# Antibody Fv variants against a bacterial DUF4160 protein

The site on this bacterial DUF4160 domain-containing protein posed a mixed chemical problem: a helix and neighboring loops presented acidic, basic and hydrophobic side chains close together, along with exposed backbone. All structures and effects described here came from computation rather than experiment.

Target: MPEICRFQGIIIKLIYMDDEKHHKPHVHVYYGEYSASVGIDGEILAGSLPLKQLKLVNAWMILREEELYHAWNNAVRGMSFEKIEPLR

Starting Fv: VH: QLQLQESGPGLVKPSETLTLTCTVSGGPVITGTSQLVWIRQPPGKGLEWIGHILSSGTTNYNPSLKSRVTVSVDTSKNQFSLKLNSVAATDTALYYCAREDVLPYPELRVIWGQGTLVTVSS VL: QSALTQPASVSGSPGQSITISCTGTSSDIGQNDGVSWYQQHPGKAPELMIYKVSKRPSGVSDRFSGSKSGNTASLTISGLQAEDEADYYCSSWTSGYVLVFGGGTKLTVL

Predicted starting complex, target first:
Amino acid sequence: MPEICRFQGIIIKLIYMDDEKHHKPHVHVYYGEYSASVGIDGEILAGSLPLKQLKLVNAWMILREEELYHAWNNAVRGMSFEKIEPLR
Amino acid sequence: QLQLQESGPGLVKPSETLTLTCTVSGGPVITGTSQLVWIRQPPGKGLEWIGHILSSGTTNYNPSLKSRVTVSVDTSKNQFSLKLNSVAATDTALYYCAREDVLPYPELRVIWGQGTLVTVSS
Amino acid sequence: QSALTQPASVSGSPGQSITISCTGTSSDIGQNDGVSWYQQHPGKAPELMIYKVSKRPSGVSDRFSGSKSGNTASLTISGLQAEDEADYYCSSWTSGYVLVFGGGTKLTVL
Repeated sequence: MPEICRFQGIIIKLIYMDDEKHHKPHVHVYYGEYSASVGIDGEILAGSLPLKQLKLVNAWMILREEELYHAWNNAVRGMSFEKIEPLR
Repeated sequence: QLQLQESGPGLVKPSETLTLTCTVSGGPVITGTSQLVWIRQPPGKGLEWIGHILSSGTTNYNPSLKSRVTVSVDTSKNQFSLKLNSVAATDTALYYCAREDVLPYPELRVIWGQGTLVTVSS
Repeated sequence: QSALTQPASVSGSPGQSITISCTGTSSDIGQNDGVSWYQQHPGKAPELMIYKVSKRPSGVSDRFSGSKSGNTASLTISGLQAEDEADYYCSSWTSGYVLVFGGGTKLTVL
């Protein structure tokens, strides 16, 4: 499962086809034993994260929105994508 | 409904610059999930990808044309354009503009213009 | 300059199945799943039939299916109909973010 970014113990992976229960652009986020699927728009689609880490992920997604949509668009086409710079 | 329409000269002399414009109606010219594309088809031959532009402004071009081609977007006119420098008879083709969208469910959608024939002749 | 190789023509009878091949290299087909197929009727713009090797956009008949093995992608059309008579092009995104087309295949329905 391709990792697109990590920072401050948070691991962010871009979705691929085998979990298409969520019908909008989203990422999978892991922090310790927590996991969540989060829309690029900030909506939690499944799972949970501690509030601090959710805020950090949302801040990162706001700053990197264009790159995240580009990566998502490539994934839908079956293309690879580059890792995105972490928060900081 | 989103629609694309090519416009530009039908005849261009060798060594001149070809400029084509694609006007988008029924929505914004580009979004974060779209790519704007130029493709051509010489008479009786196959499709040739010319290049594209993303919402970031990033462009990629067919390596065989890269030194001569520029694609650009004008959001104020809801248009995008192709500029091809130093044309020759081998640039005679039917030119298509197209827009590729990634729809949210997800699905890839491609919308084409009708094509415009450009003849390079002295 | 690499181009994708397709047969120049294929033919079949109504009701039959046919397959069109599209062969490239590891850098254009083998490494990525960014393979698409387009149908073009005479005088018309191309229409997307398949993307990401095997996905059909809404409105495309399930008679059209796609697959890939190694550096060869395939389009299969089952239950051939007269309306399927057209030119078919494959395309693929290369590892350099450039799109390449195949040379096209003329399908004749006899």

Numbering is sequential along each chain. Binder residues carry VH or VL, and unprefixed residues belong to the target. Each variant was made from and compared with the reference, the best design up to that point.

## CDR-H3 and the light-chain loops

Per the model, VH Y105->T probably did not alter affinity. Tyrosine and threonine both only grazed H23, suggesting that the ring contributed little. Nearby, VH P106 gained contact with Y16, while VH P104 lost its backbone hydrogen bond with K24.

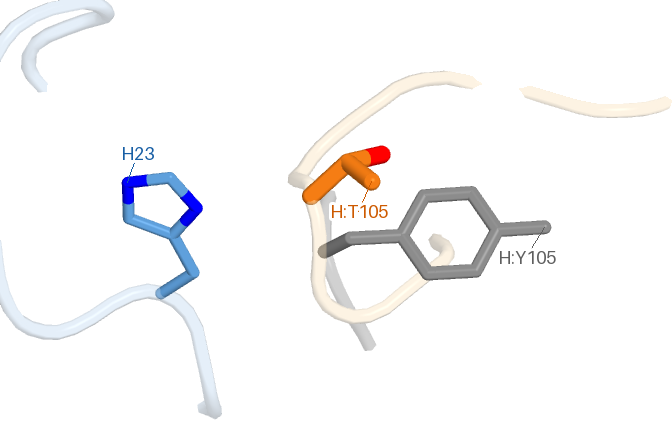
VH Y105->T is shown near H23, with the old side chain gray, the new one orange and the target blue. In every panel, a dashed line is a polar contact in that particular model; the text follows the consensus of the predictions, so the two can differ.

Relative to the reference, VL G34->N was predicted to disfavor complex formation. This CDR-L1 glycine lay at the fringe of R77 and G78, where a side chain may not have fitted. The variant could not be placed reliably on the target.

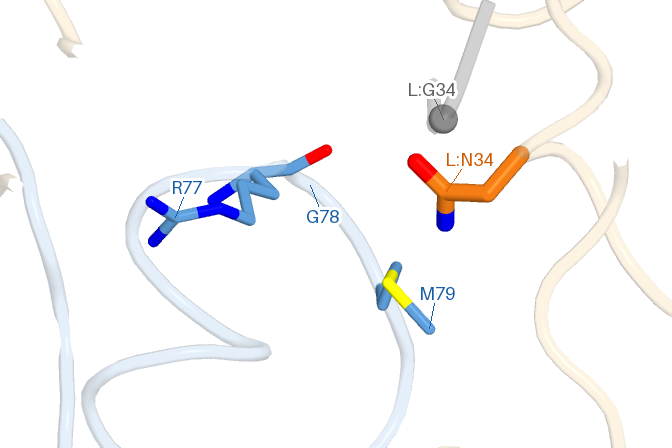
VL G34->N is shown with R77, G78 and M79.

The VL W93->F variant's modelled engagement likely remained steady. The CDR-L3 tryptophan rested against R77 and M79, and the smaller ring kept only M79. VL D33 lost its backbone hydrogen bond with G78 while VH P106 gained Y16, perhaps offsetting the losses.

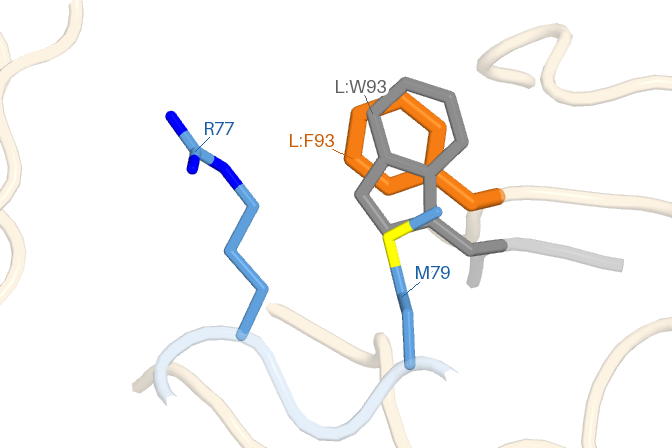
VL W93->F is shown with R77 and M79.

## CDR-H2 and the surroundings of R77

Carrying VH L54->V/VL G34->L, the Fv was predicted to be a weaker binder than the reference. VH L54 had brushed H70, and VL G34 had brushed R77 and G78. No dependable pose emerged, and the two mutations' effects could not be separated.

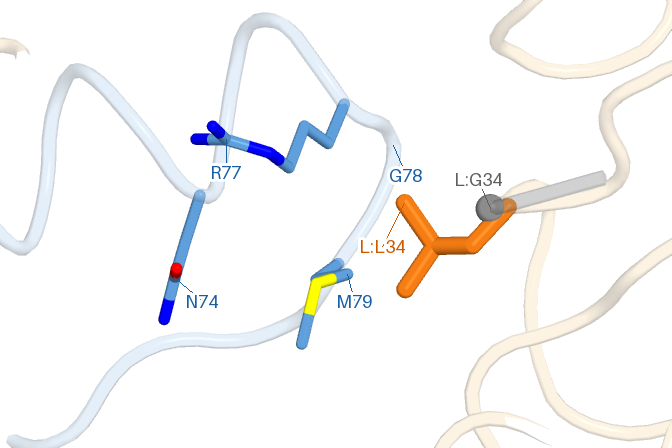
VL G34->L is shown with N74, R77, G78 and M79, with the variant laid onto the reference pose.

In the model, VL K52->Q probably lowered affinity. The CDR-L2 lysine had hydrogen-bonded to the A75 backbone and lain along R77 and G78. Glutamine's shorter hydrocarbon stretch may have packed less well, although its placement was uncertain.

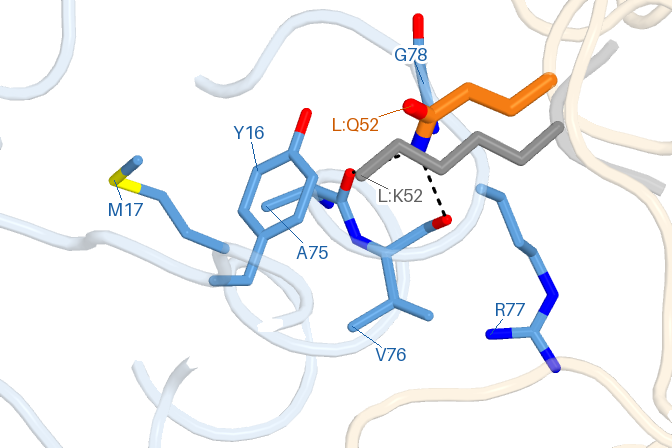
VL K52->Q is shown with Y16, M17 and A75 through G78.

Against the reference, VH S55->I seemed to disfavor the modelled complex. The CDR-H2 serine sat just within reach of E66. A bulky nonpolar group may have suited that acidic neighbor poorly, but no reliable pose was available to confirm this.

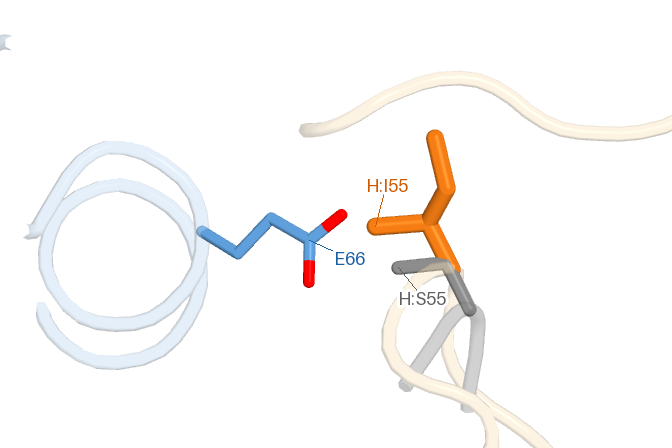
VH S55->I is shown beside E66.

The VH E100->L variant's predicted engagement likely faded. The CDR-H3 glutamate had formed a salt bridge with R77, which leucine cannot do. The pose became uncertain, plausibly because the arginine was left without its countercharge.

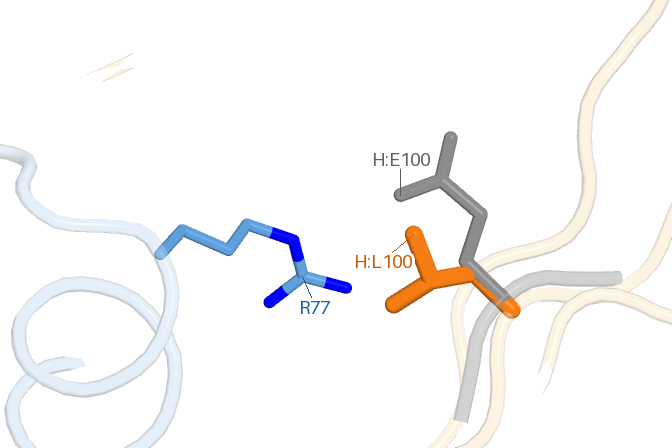
VH E100->L is shown near R77, with the variant laid onto the reference pose.

With VL K52->L, the Fv was predicted to be a far stronger binder, and it became the reference. Leucine traded lysine's contacts with A75, R77 and G78 for packing against Y16 and V76. VH T33 and VH E100 gained backbone hydrogen bonds to R77, which VH V102 now touched, while the VH P104 bond to K24 and the VL D33 contacts with G78 disappeared. Given the glutamine result, nonpolar surface seemed to be what this position rewarded.

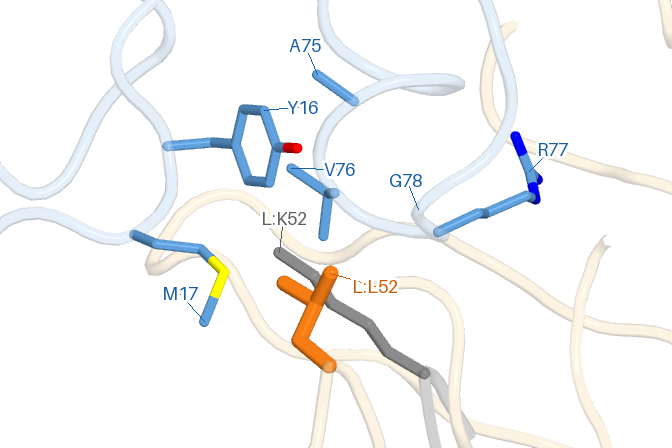
VL K52->L is shown with Y16, M17 and A75 through G78.

Per the model, VL G34->A probably lowered affinity sharply. Adding just a methyl group beside R77 and G78 left no trustworthy pose. As with asparagine, this suggested either very little room or a backbone shape that needed glycine.

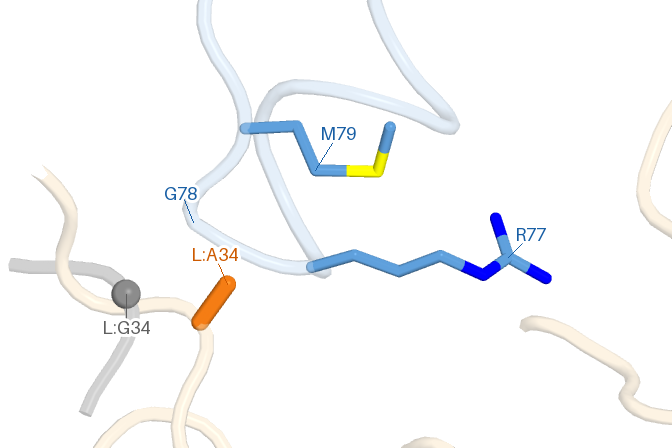
VL G34->A is shown with R77, G78 and M79.

## The helix face and the Y16 loop

Relative to the reference, VH G32->R/VL L52->K was predicted to favor complex formation, and both mutations were carried forward. The CDR-H1 arginine kept glycine's backbone hydrogen bond to N73, leaned on E65 and Y69, and formed a salt bridge with E65. The restored lysine gave up V76, hydrogen-bonded to Y16 and lay against Y16, R77 and G78. The pose shifted, recovering the backbone bonds to K24 and G78 and the VH T33 contact with Y69, but shedding the R77 contacts gained with leucine.

This variant differed from the start only by VH R32, so its advantage over the start belonged to the arginine. VH R32 was never tested together with VL L52.

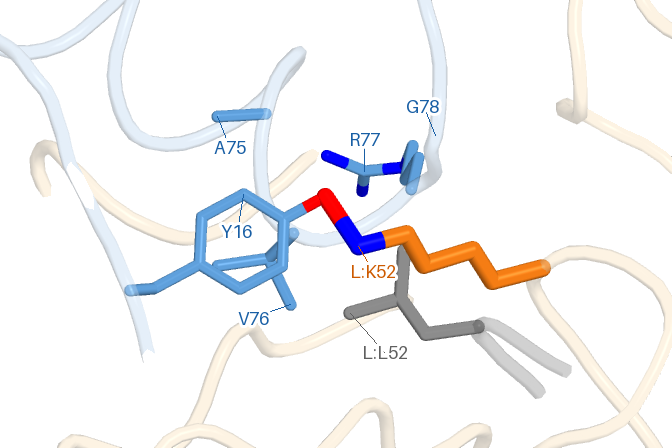
VL L52->K is shown with Y16 and A75 through G78.

The VH P106->K/VL N32->H variant's computed engagement likely held steady. Lysine kept proline's contacts with Y16, W72 and V76 and added a hydrogen bond to the Y16 backbone, while histidine touched M79 as asparagine had. VH Y105 gained E20 and H22, but VH R32 lost its packing against E65 and VH P104 its bond with K24. Gains and losses may have cancelled, and neither mutation was kept.

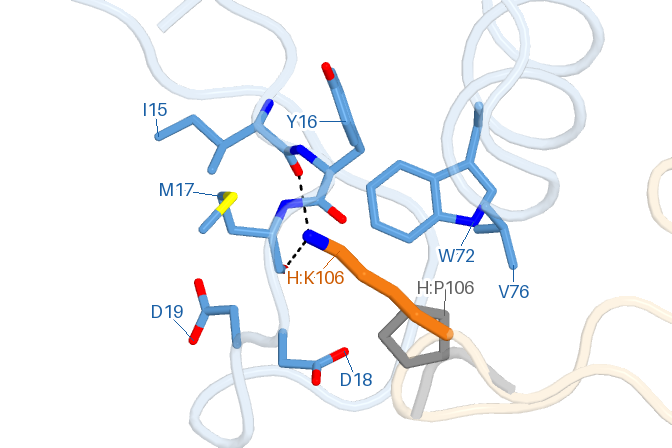
VH P106->K is shown with I15 through D19, W72 and V76.

## CDR-H3 and CDR-L2

Carrying VH L108->E, the Fv was expected to bind more weakly than the reference. Leucine had rested against R77, whereas glutamate found no stable target contact despite its complementary charge. In the shifted pose, VH R32 gained a salt bridge with E66 and lost packing against E65, VH T33 moved from Y69 to P25 and W72, and VH V102 left N73. This side of R77 apparently preferred nonpolar cover.

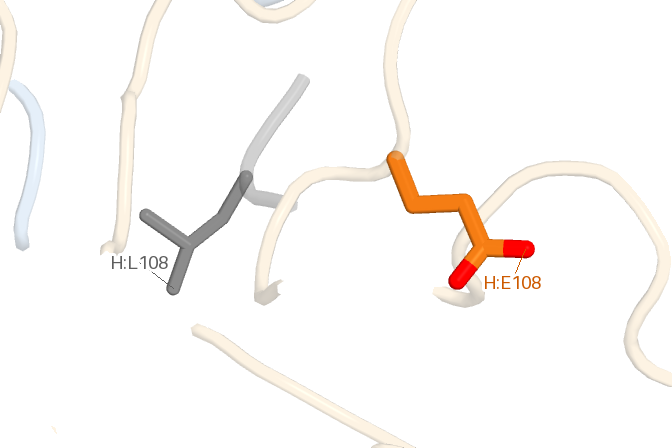
VH L108->E is shown with the old binder laid onto the new pose and no target residue close enough to draw.

According to the model, VL K52->R probably left affinity unchanged. Arginine kept the packing against Y16, R77 and G78, and hydrogen-bonded to the V76 backbone instead of Y16, while VH Y105 lost its H23 contact. The two long cationic side chains appeared interchangeable, and lysine stayed.

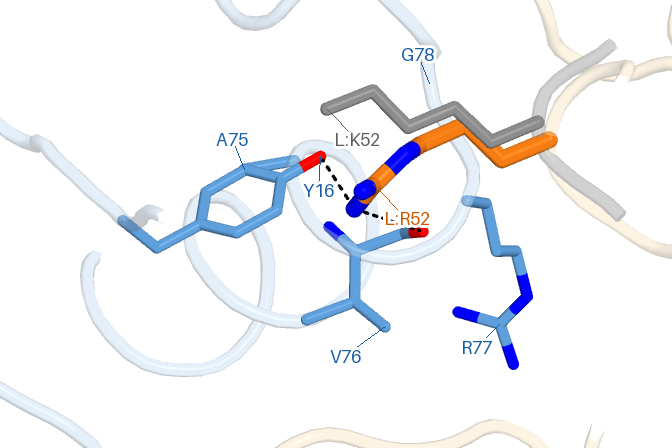
VL K52->R is shown with Y16 and A75 through G78.

Compared with the reference, VH Y105->I seemed to leave predicted complex formation unaffected. Tyrosine now lay against H23, which isoleucine scarcely reached. Together with the threonine result, this implied that the contact mattered little.

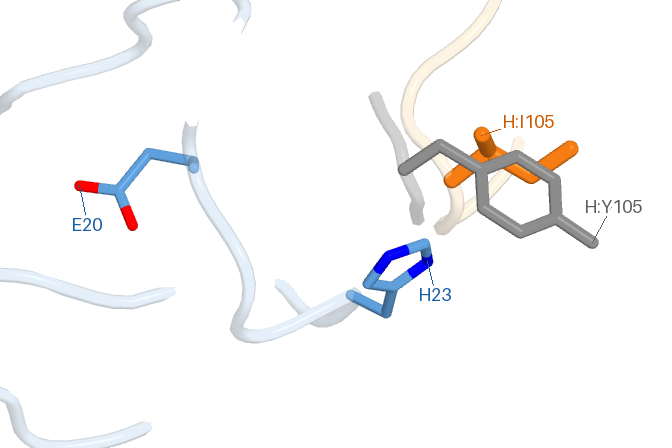
VH Y105->I is shown with E20 and H23.

## The helix end and the M79 loop

The VL Y97->E variant's modelled engagement likely intensified, and it became the reference. The CDR-L3 tyrosine had touched H70, N74 and M79 and hydrogen-bonded to N74. Glutamate hydrogen-bonded to both H70 and N74 while still touching M79, so a carboxylate may have matched these polar partners better. VL G34 also gained a backbone hydrogen bond with G78, and VH Y105 lost its packing against H23.

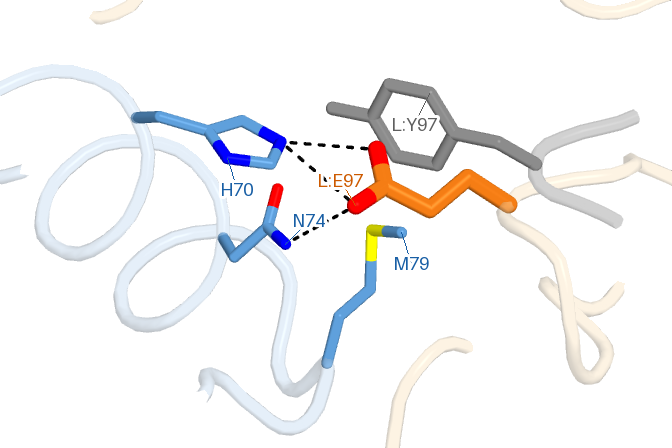
VL Y97->E is shown with H70, N74 and M79.

Bearing VH E100->W/VL G34->R, the Fv was predicted to be a far weaker binder. Tryptophan removed the salt bridge to R77, and arginine added bulk where glycine had bonded to the G78 backbone. Either could have been responsible, and no credible pose distinguished them.

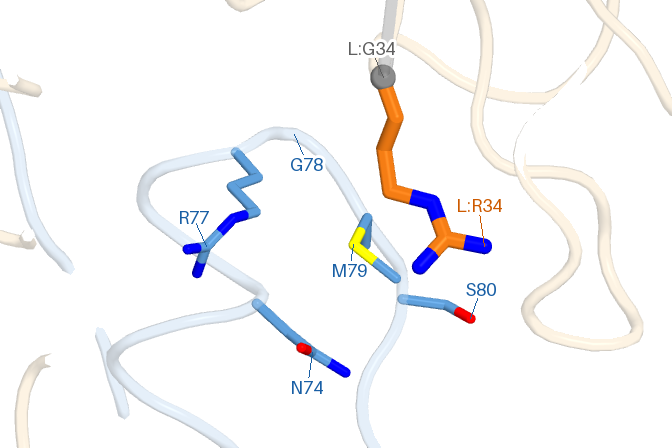
VL G34->R is shown with N74 and R77 through S80, with the variant laid onto the reference pose.

## The whole interface

The best design carried VH G32->R/VL Y97->E. It was predicted to bind far better than the start, with a confidently modelled interface.

Final Fv: VH: QLQLQESGPGLVKPSETLTLTCTVSGGPVITRTSQLVWIRQPPGKGLEWIGHILSSGTTNYNPSLKSRVTVSVDTSKNQFSLKLNSVAATDTALYYCAREDVLPYPELRVIWGQGTLVTVSS VL: QSALTQPASVSGSPGQSITISCTGTSSDIGQNDGVSWYQQHPGKAPELMIYKVSKRPSGVSDRFSGSKSGNTASLTISGLQAEDEADYYCSSWTSGEVLVFGGGTKLTVL

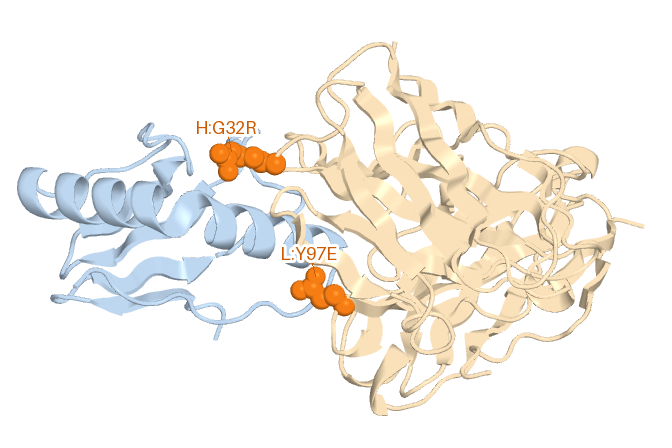
The final complex is shown with the target pale blue, the binder pale orange and the side chains that differ from the start as orange spheres.

The predictions favored surrounding R77 with an acid at VH 100 and a nonpolar side chain at VH 108. Along the helix, they favored arginine at VH 32 for E65 and Y69, and glutamate at VL 97 for H70 and N74. VL 52 needed substantial hydrocarbon surface: leucine did much better than lysine in the starting background, and arginine matched lysine later. VH 105 tolerated varied side chains, and VL 93 accepted a smaller ring. The predictions argued against any replacement tried for VL G34 beside G78, as well as glutamine at VL 52, isoleucine at VH 55, glutamate at VH 108 and loss of the VH E100 salt bridge.